# An antibody Fv against a bacterial monooxygenase

The starting design was an antibody Fv, modelled against a helix and neighbouring loops of the antibiotic biosynthesis monooxygenase from an Acidimicrobiia bacterium.

Target sequence: MFAVITHVRLKPGRIDDVRERFRRTTPPLVAEQEDWVSVTFAANRRDDEVTIIARWKNADSYRAFAAGDAYKAAMAELSQYFGHPPTIDVNEILVELGSPSGS

Starting design: VH: EVQLVQSGAEVKKPGSSVKVSCKASGYTDNLGDMHWVRQAPGQSLEWIGYIDAYDGDTDYNQKFKNRATLTVDNPTNTAYMELSSLRSEDTAFYYCVNWGGALFYWGQGTLVTVSS VL: DIQLTQSPSTLSASVGDRVTITCRASESLDQNGFTFITWFQQKPGKAPKLLMYADSILASGVPSRFSGSGSGTEFTLTISSLQPDDFATYYCQQHDIRSLSFGQGTKVEVK

The predicted pose of the binder on its target:
């Protein structure tokens, strides 16, 4: 299991524009990605910063997805809202704790 | 979609300044990101600088930082590039280039000739 | 800063030839997550015209004989069968949010 962690500092006041576009466009982009598990879009509104944490079963599947035309086109369009270049790190998840599932 | 119309050609003497305008249409908001690029006759493209129309924040190629000034007038959707202390090697076509989500829109170019 | 180097600088070709132009970036574009190669075509006395964006996506109205590929540090523009209208100078470019970098250009000229 891998966490793909994206940090981006947006242009001032653009968090809600990016949030809405991200929410609308992400489901069709990942619809056929069997190794995509989930994504969290989090914001520090004071600093206009967004952290996106995507969970993937396989890092190579993420890299193949990110090399695809659909992802590249969507990211190129979203970059109009970026105030600075984002950073993206692919991390192996070593510990993931949550509430015990009922059974 | 976005159209950029630049001011006309200029002939300038060494040591003077030039101010090129770039009026945008086809956008519903502010200009957004505006870049300026020049190309001397027969040469490659050279980036001059960038301005964010929302807050006026700028970045310049270090080569031009002390001579170029980028500004915007949001009410008229017009960007400006001023280049001071002109020399003959500043003779070039000057382009405004707008970033519009994945696409770059270019003005038609403004020839600035610097000669005695 | 990302620096772009094109090869060749000049290319002599005939109508019908397959032409390949290479653009090399000084560091991988994959690690930036949003940095992509844009290709422009420029004819003498004209502003550059958008040919291709996001590494390989054709701009509207661009003929299908143009294609792009590449990742990491190496990107290519290919013309599968050169036409008379394709004799021009081609530039690769990348956008770093607040700056532009251009390759030095590749002039495709008649043999």
């Amino acid at each position: 299991m891998f966490a793909v962690i994206t940090h981006v500092r947006l242009k001032p006041g653009r968090i809600d524009d990016v949030r809405e576009r991200f929410r609308r466009t992400t489901p069709p982009l990942v619809a056929e990605q069997e190794d995509w598990v989930s994504v969290t879009f989090a914001a520090n509104r004071r600093d206009d910063e967004v952290t996106i944490i995507a969970r993937w079963k396989n890092a190579d599947s993420y890299r193949a997805f990110a090399a695809g035309d659909a992802y590249k086109a969507a990211m190129a369009e979203l970059s109009q809202y970026f105030g600075h270049p984002p950073t993206i790190d692919v991390n192996e998840i070593l510990v993931e704790l949550g509430s015990p599932s009922g059974s | 979609e976005v159209q950029l119309v630049q001011s006309g050609a200029e002939v300038k003497k060494p040591g003077s300044s030039v101010k090129v305008s770039c009026k945008a249409s086809g956008y519903t908001d502010n200009l957004g990101d505006m870049h300026w690029v020049r190309q001397a006759p027969g040469q490659s493209l050279e980036w001059i600088g960038y301005i964010d129309a929302y807050d006026g924040d700028t970045d310049y190629n270090q080569k031009f930082k002390n001579r170029a000034t980028l500004t915007v007038d949001n009410p008229t959707n017009t960007a400006y590039m001023e280049l001071s202390s002109l020399r003959s090697e500043d003779t070039a076509f000057y382009y405004c280039v707008n970033w519009g989500g994945a696409l770059f829109y270019w003005g038609q170019g403004t020839l600035v000739t610097v000669s005695s | 800063d990302i620096q772009l180097t094109q090869s060749p600088s000049t290319l002599s070709a005939s109508v019908g030839d397959r032409v390949t132009i290479t653009c090399r970036a000084s560091e991988s574009l994959d690690q930036n997550g949003f940095t992509f190669i844009t290709w422009f075509q420029q004819k003498p006395g004209k502003a550059p015209k958008l040919l291709m964006y996001a590494d390989s996506i054709l701009a509207s109205g661009v003929p299908s004989r143009f294609s792009g590929s590449g990742s990491g540090t190496e990107f290519t523009l290919t013309i599968s069968s050169l036409q008379p209208d394709d004799f021009a100078t081609y530039y690769c470019q990348q956008h770093d949010i607040r700056s532009l970098s251009f390759g030095q250009g590749t002039k495709v000229e008649v043999k």

All structures and binding effects here were computed rather than measured, and may be mistaken. Binder residues carry H: or L: for the heavy or light chain, and target residues have no prefix. Numbering runs sequentially along each chain and follows no antibody scheme.

The light chain covered much of the site. L:Phe36 lay on the helix at Lys72, Met75 and Ala76, while L:Phe34 and L:Ile97 reached the following loop around Phe82 and Pro85. L:Asp55 formed a salt bridge with Lys72, and L:Ser56 a hydrogen bond with Asp69. From the heavy chain, H:Trp99 and H:Ala102 rested on the same helix, and H:Asp33 paired with Lys11 in a separate loop.

## The helix and the loop beyond it

The first trial combined H:Y50Q in CDR-H2 with L:R98G in CDR-L3. H:Tyr50 had only grazed Lys11, and L:Arg98 had brushed Gly83 and His84. After these substitutions, the binder showed a predicted loss in affinity relative to the starting design, which remained the parent, the best design so far. The variant could not be placed reliably on the target, so its contacts offered no explanation.

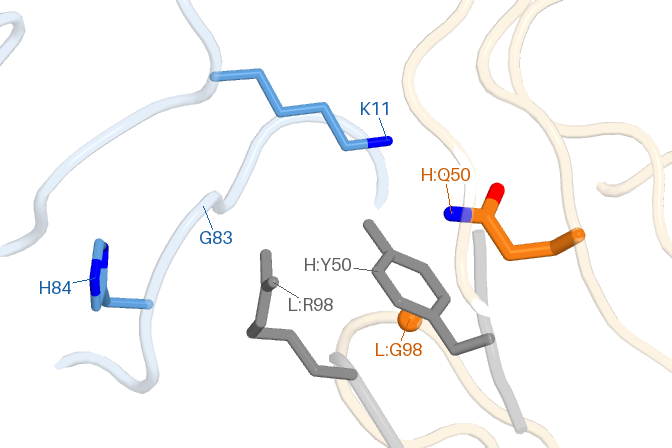
L:R98G and H:Y50Q with Lys11, Gly83 and His84, showing old side chains in gray, new ones in orange and target residues in blue. Throughout, dashed lines are the polar contacts of just the one model drawn; some don't hold up in repeat predictions, and the text doesn't count them.

Next came H:W99H in CDR-H3 and L:F34Y in CDR-L1. The tryptophan had covered Ser79 and Gln80, and the phenylalanine Met75, Phe82, Pro85 and Pro86. The computed verdict on binding was favourable, and both were carried forward. H:His99 kept Ser79, while L:Tyr34 kept Met75 and both prolines. More polar rings may have suited partly exposed positions, though neither substitution was tested alone.

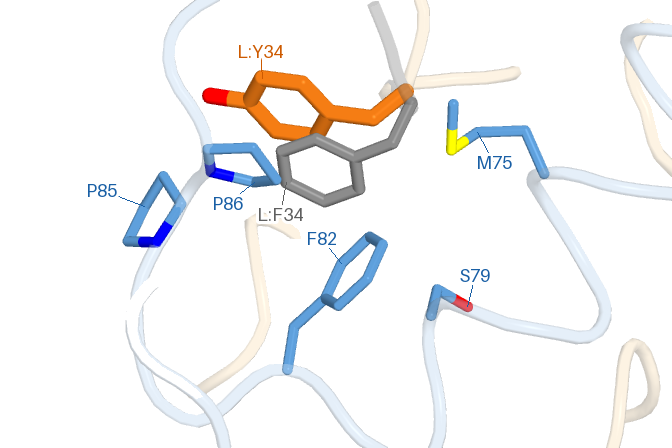
L:F34Y with target Met75, Ser79, Phe82, Pro85 and Pro86.

The third trial paired H:G101K with L:I97L. The glycine had skimmed Ala76, Glu77, Ser79 and Gln80, and the isoleucine had lain along Phe82 through Pro85. Interaction with the target was predicted to be disfavoured, and the parent stayed. L:Leu97 retained most of the loop contacts, but H:Lys101 came close to Arg21. Repulsion between these positive charges was a plausible cause, although the leucine may also have contributed.

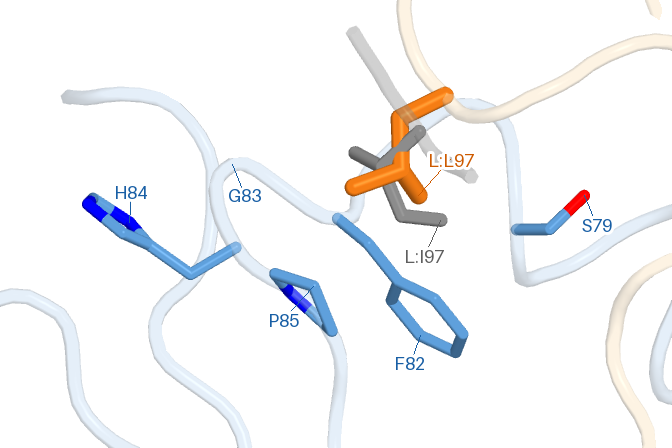
L:I97L with target Ser79 and Phe82 through Pro85.

## Around Lys11 and Asp69

H:D52A removed a CDR-H2 carboxylate that sat against Lys11 in the parent. The substitution boosted predicted affinity and was kept. H:Ala52 made no persistent contact with the target. Since the aspartate had formed no salt bridge with the lysine, it may have been paying to shed water while getting little in return.

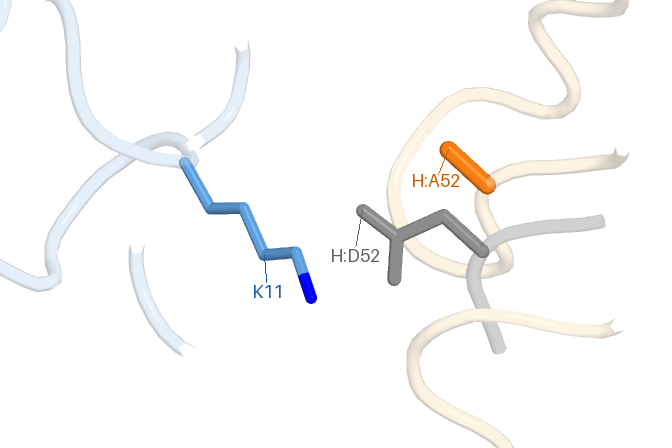
H:D52A with target Lys11.

The fifth trial made H:D33S, at the CDR-H1 aspartate paired with Lys11, and L:I57M, at a CDR-L2 isoleucine resting on Asp69 and Ala73. Together they pushed modelled binding downward and were dropped. H:Ser33 scarcely reached Lys11, and L:Met57 only grazed Ala73. Either the missing salt bridge or the looser packing could have accounted for the loss.

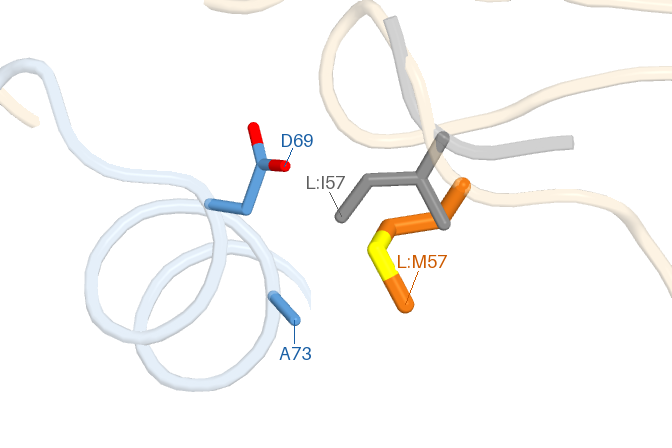
L:I57M with target Asp69 and Ala73.

H:G32E put an acid at a CDR-H1 position that had made no lasting target contact. With it, the binder showed a predicted gain in affinity and became the new parent. H:Glu32 lay against Lys11 and formed a salt bridge with Arg14. The glutamate probably helped by reaching another positive charge in this basic patch while H:Asp33 still held Lys11.

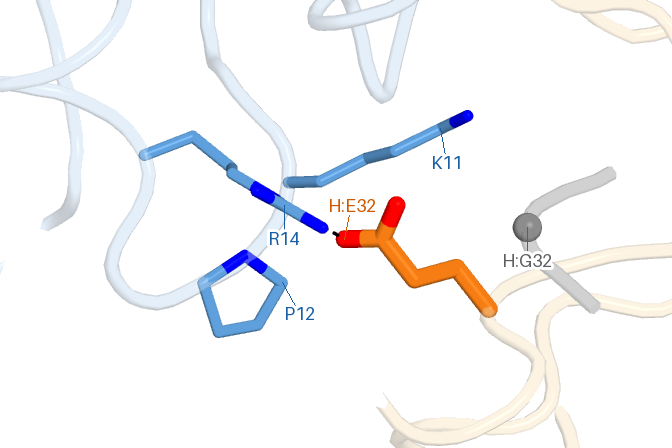
H:G32E with target Lys11, Pro12 and Arg14.

## The rim and its polar contacts

The seventh trial combined H:G100E and L:N32F, at residues that had lightly touched Gln80 and Ile88, respectively. The predicted effect on binding was favourable, and both joined the parent. The new side chains still only brushed those partners, but H:His99 now rested on Gln80 and H:Ala102 on Glu77. CDR-H3 may have settled closer to the helix; the substituted residues' own contacts did not explain the gain.

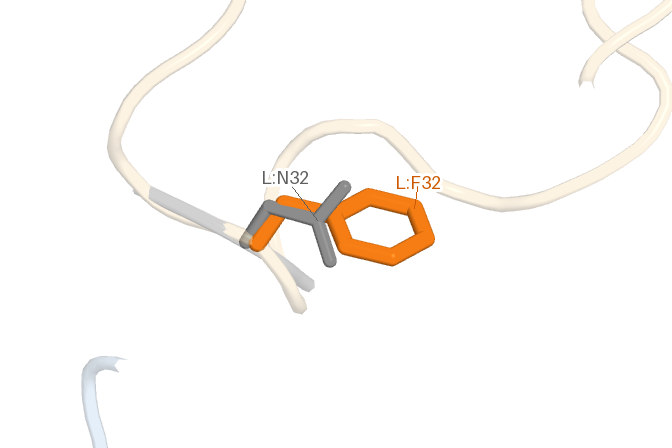
L:N32F, with no target residue near enough to be drawn.

H:Y50V and L:S56R then replaced the tyrosine grazing Lys11 and the serine hydrogen-bonded to Asp69. In this variant, the modelled interaction was strongly disfavoured, and the parent stood. L:Arg56 made a salt bridge with Asp69, but H:Val50 had no steady partner. Packing was also lost between H:Glu32 and Lys11, H:His99 and Ser79, and H:Ala102 and Glu77. The longer arginine or the smaller valine may have shifted the Fv, costing more than the new charge pair returned.

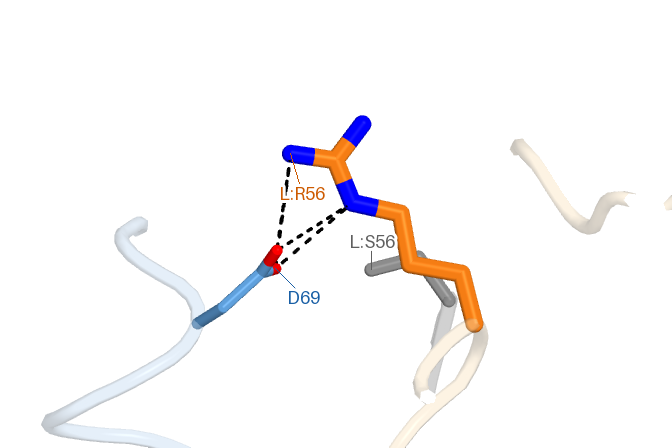
L:S56R with target Asp69.

H:D33Y exchanged the acid paired with Lys11 for an aromatic ring. This compromised predicted affinity and was not retained. H:Tyr33 leaned on Lys11, and H:Glu32 switched from packing against that lysine to a salt bridge with it, while CDR-H3 lost packing on Ser79 and Glu77. Together with the earlier serine variant, this suggested that a negative charge belonged at H:33 and that a neighbouring acid could not fully stand in.

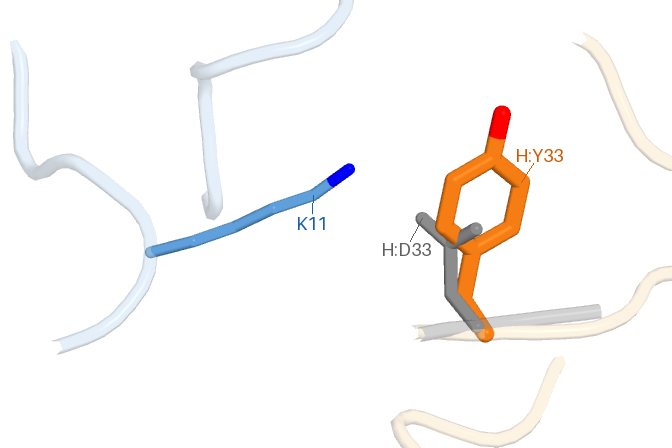
H:D33Y with target Lys11.

## CDR-L1 between Met75 and the prolines

The tenth trial, L:Y34D, replaced the ring lying across Met75, Pro85 and Pro86. It pushed computed binding sharply downward, leaving the parent in place. No trustworthy model of the complex emerged. Presumably a short, charged side chain was a poor match for this nonpolar surface, which offered little to replace its water.

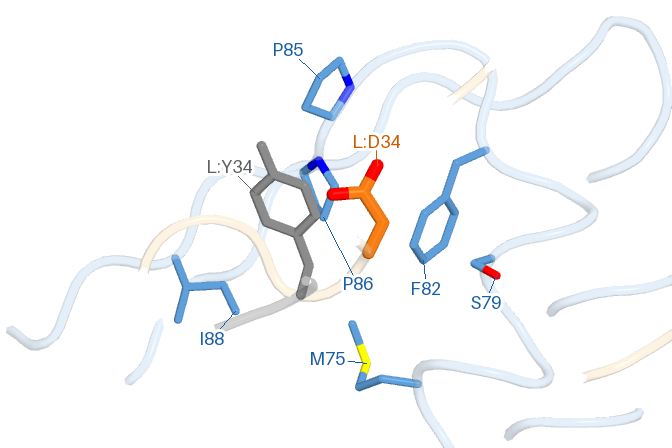
L:Y34D with target residues including Met75, Phe82, Pro85 and Pro86.

L:G33Y with L:Y34G moved the tyrosine one position earlier. In the parent, the L:Gly33 backbone had hydrogen-bonded to Tyr71, and L:Tyr34 had covered Met75 and the prolines. After the swap, the binder showed a large predicted loss in affinity, and the parent was kept. L:Tyr33 reached Thr6, Met75, Phe82, Pro86 and Ile88, and L:Ile97 gained Gly83, but L:Gly34 hardly met Met75. The broad new contact apparently could not make up for emptying the ring's original place or altering the backbone's flexibility.

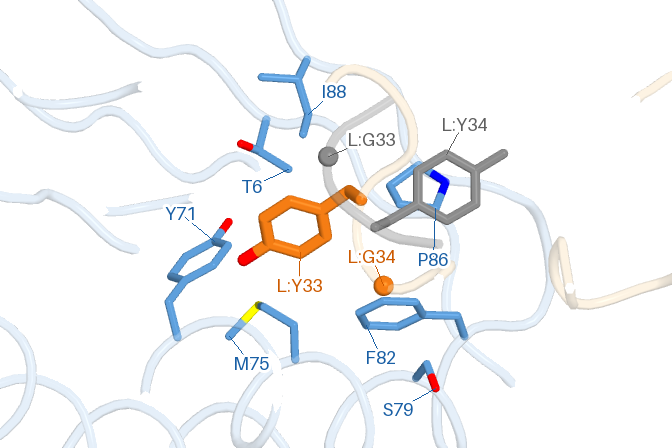
L:G33Y and L:Y34G with target residues including Thr6, Tyr71, Met75, Phe82 and Ile88.

The twelfth trial enlarged that same ring with L:Y34W and, with L:D55Y, replaced the aspartate salt-bridged to Lys72. The computed verdict was strongly unfavourable, and neither was kept. L:Trp34 held the prolines and reached Phe82 and Ile88, but left Met75. L:Tyr55 touched Lys72 without pairing with its charge. Although contacts appeared elsewhere, L:Gly33 lost Tyr71, L:Phe36 lost Lys72 and H:Ala102 lost Glu77. Crowding by the larger rings, the broken salt bridge or both may have been responsible.

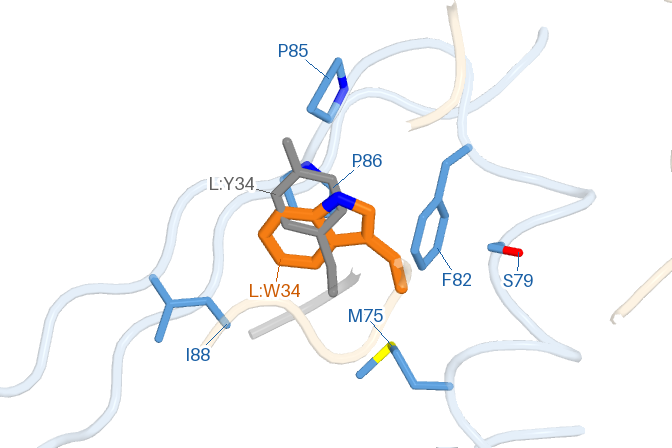
L:Y34W with target residues including Met75, Phe82, Pro85, Pro86 and Ile88.

## The helix face at Lys72, Met75 and Ala76

L:F36P replaced the phenylalanine seated on Lys72, Met75 and Ala76. Interaction was predicted to be heavily disfavoured, so the parent remained. L:Pro36 made no stable target contact, L:Tyr34 slipped off Pro85, and H:His99 left Gln80. Other contacts formed, including L:Tyr53 on Ala76, but apparently could not compensate for the ring. Proline may also have distorted the backbone.

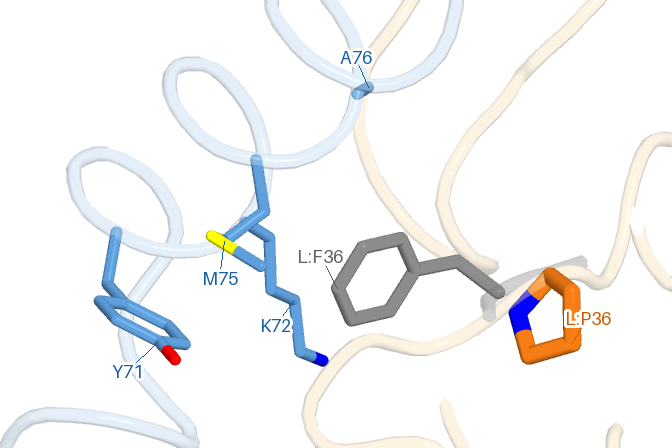
L:F36P with target Tyr71, Lys72, Met75 and Ala76.

L:F32L and L:F36E changed both the ring brushing Ile88 and the ring on the helix. The pair severely compromised modelled affinity and was discarded. L:Leu32 still brushed Ile88, whereas L:Glu36 touched only Lys72 and formed no salt bridge. The hydrogen bond to Tyr71 and the H:His99 contact with Gln80 disappeared. Lost packing on Met75 and Ala76 seemed the likelier cause, though the leucine's share was not isolated.

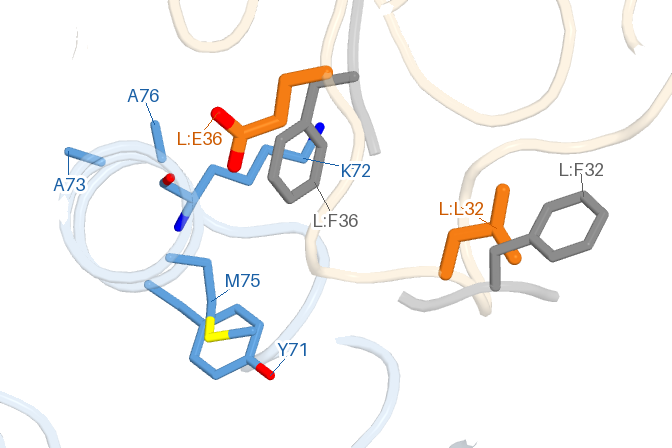
L:F36E and L:F32L with target Tyr71, Lys72, Ala73, Met75 and Ala76.

L:F36V put a smaller hydrophobic residue in place of the ring spanning Lys72, Met75 and Ala76. It drove predicted binding steeply downward, and the parent again stood. L:Val36 reached only Lys72, and L:Gly33 lost its bond to Tyr71, although L:Ile97 gained Gly83. Proline, glutamate and valine had all missed Met75 and Ala76, suggesting that this position needed reach as well as nonpolar character.

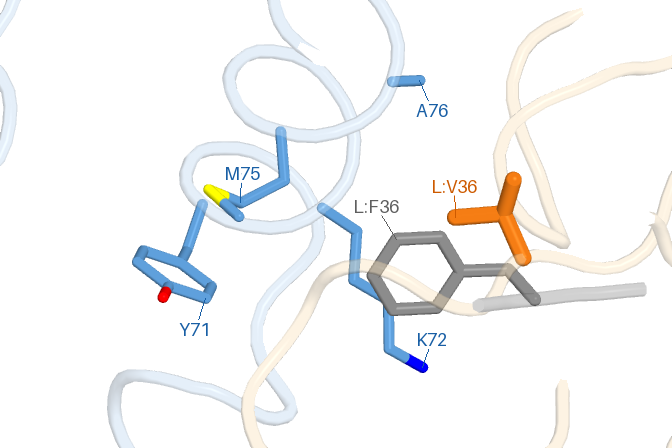
L:F36V with target Tyr71, Lys72, Met75 and Ala76.

## The interface as a whole

The best design came from the seventh trial and carried H:G32E, H:D52A, H:W99H, H:G100E, L:N32F and L:F34Y. It was predicted to bind far better than the starting design, with a confidently modelled interface.

Final design: VH: EVQLVQSGAEVKKPGSSVKVSCKASGYTDNLEDMHWVRQAPGQSLEWIGYIAAYDGDTDYNQKFKNRATLTVDNPTNTAYMELSSLRSEDTAFYYCVNHEGALFYWGQGTLVTVSS VL: DIQLTQSPSTLSASVGDRVTITCRASESLDQFGYTFITWFQQKPGKAPKLLMYADSILASGVPSRFSGSGSGTEFTLTISSLQPDDFATYYCQQHDIRSLSFGQGTKVEVK

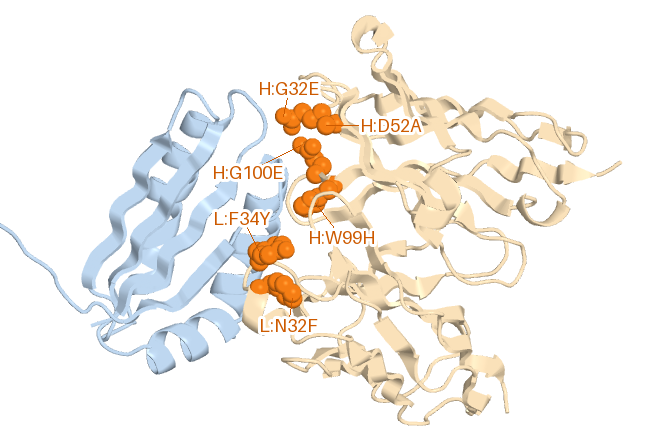
The whole final complex, with the target pale blue, the binder pale orange and side chains that differ from the start as orange spheres.

The predictions favoured an aromatic centre in CDR-L1: L:Phe36 on Lys72, Met75 and Ala76, and L:Tyr34 spanning Met75, Pro85 and Pro86, beside the L:Gly33 backbone bond to Tyr71. Around it they favoured acids facing the target's basic residues, with H:Glu32 at Arg14, H:Asp33 at Lys11 and, less certainly, L:Asp55 at Lys72. H:His99, H:Ala102, L:Ser56 and L:Ile57 lined the helix, H:Gly101 bonded to Gln80 through its backbone, H:Tyr54 covered Lys11 and Pro12, and L:Ile97 and L:Arg98 held the loop around His84.

They argued against shrinking, charging or relocating the central rings, keeping an unpaired acid at H:52, and probably placing a positive charge near Arg21. New contacts, even salt bridges, brought no predicted gain when they came at the expense of the established seating on the helix.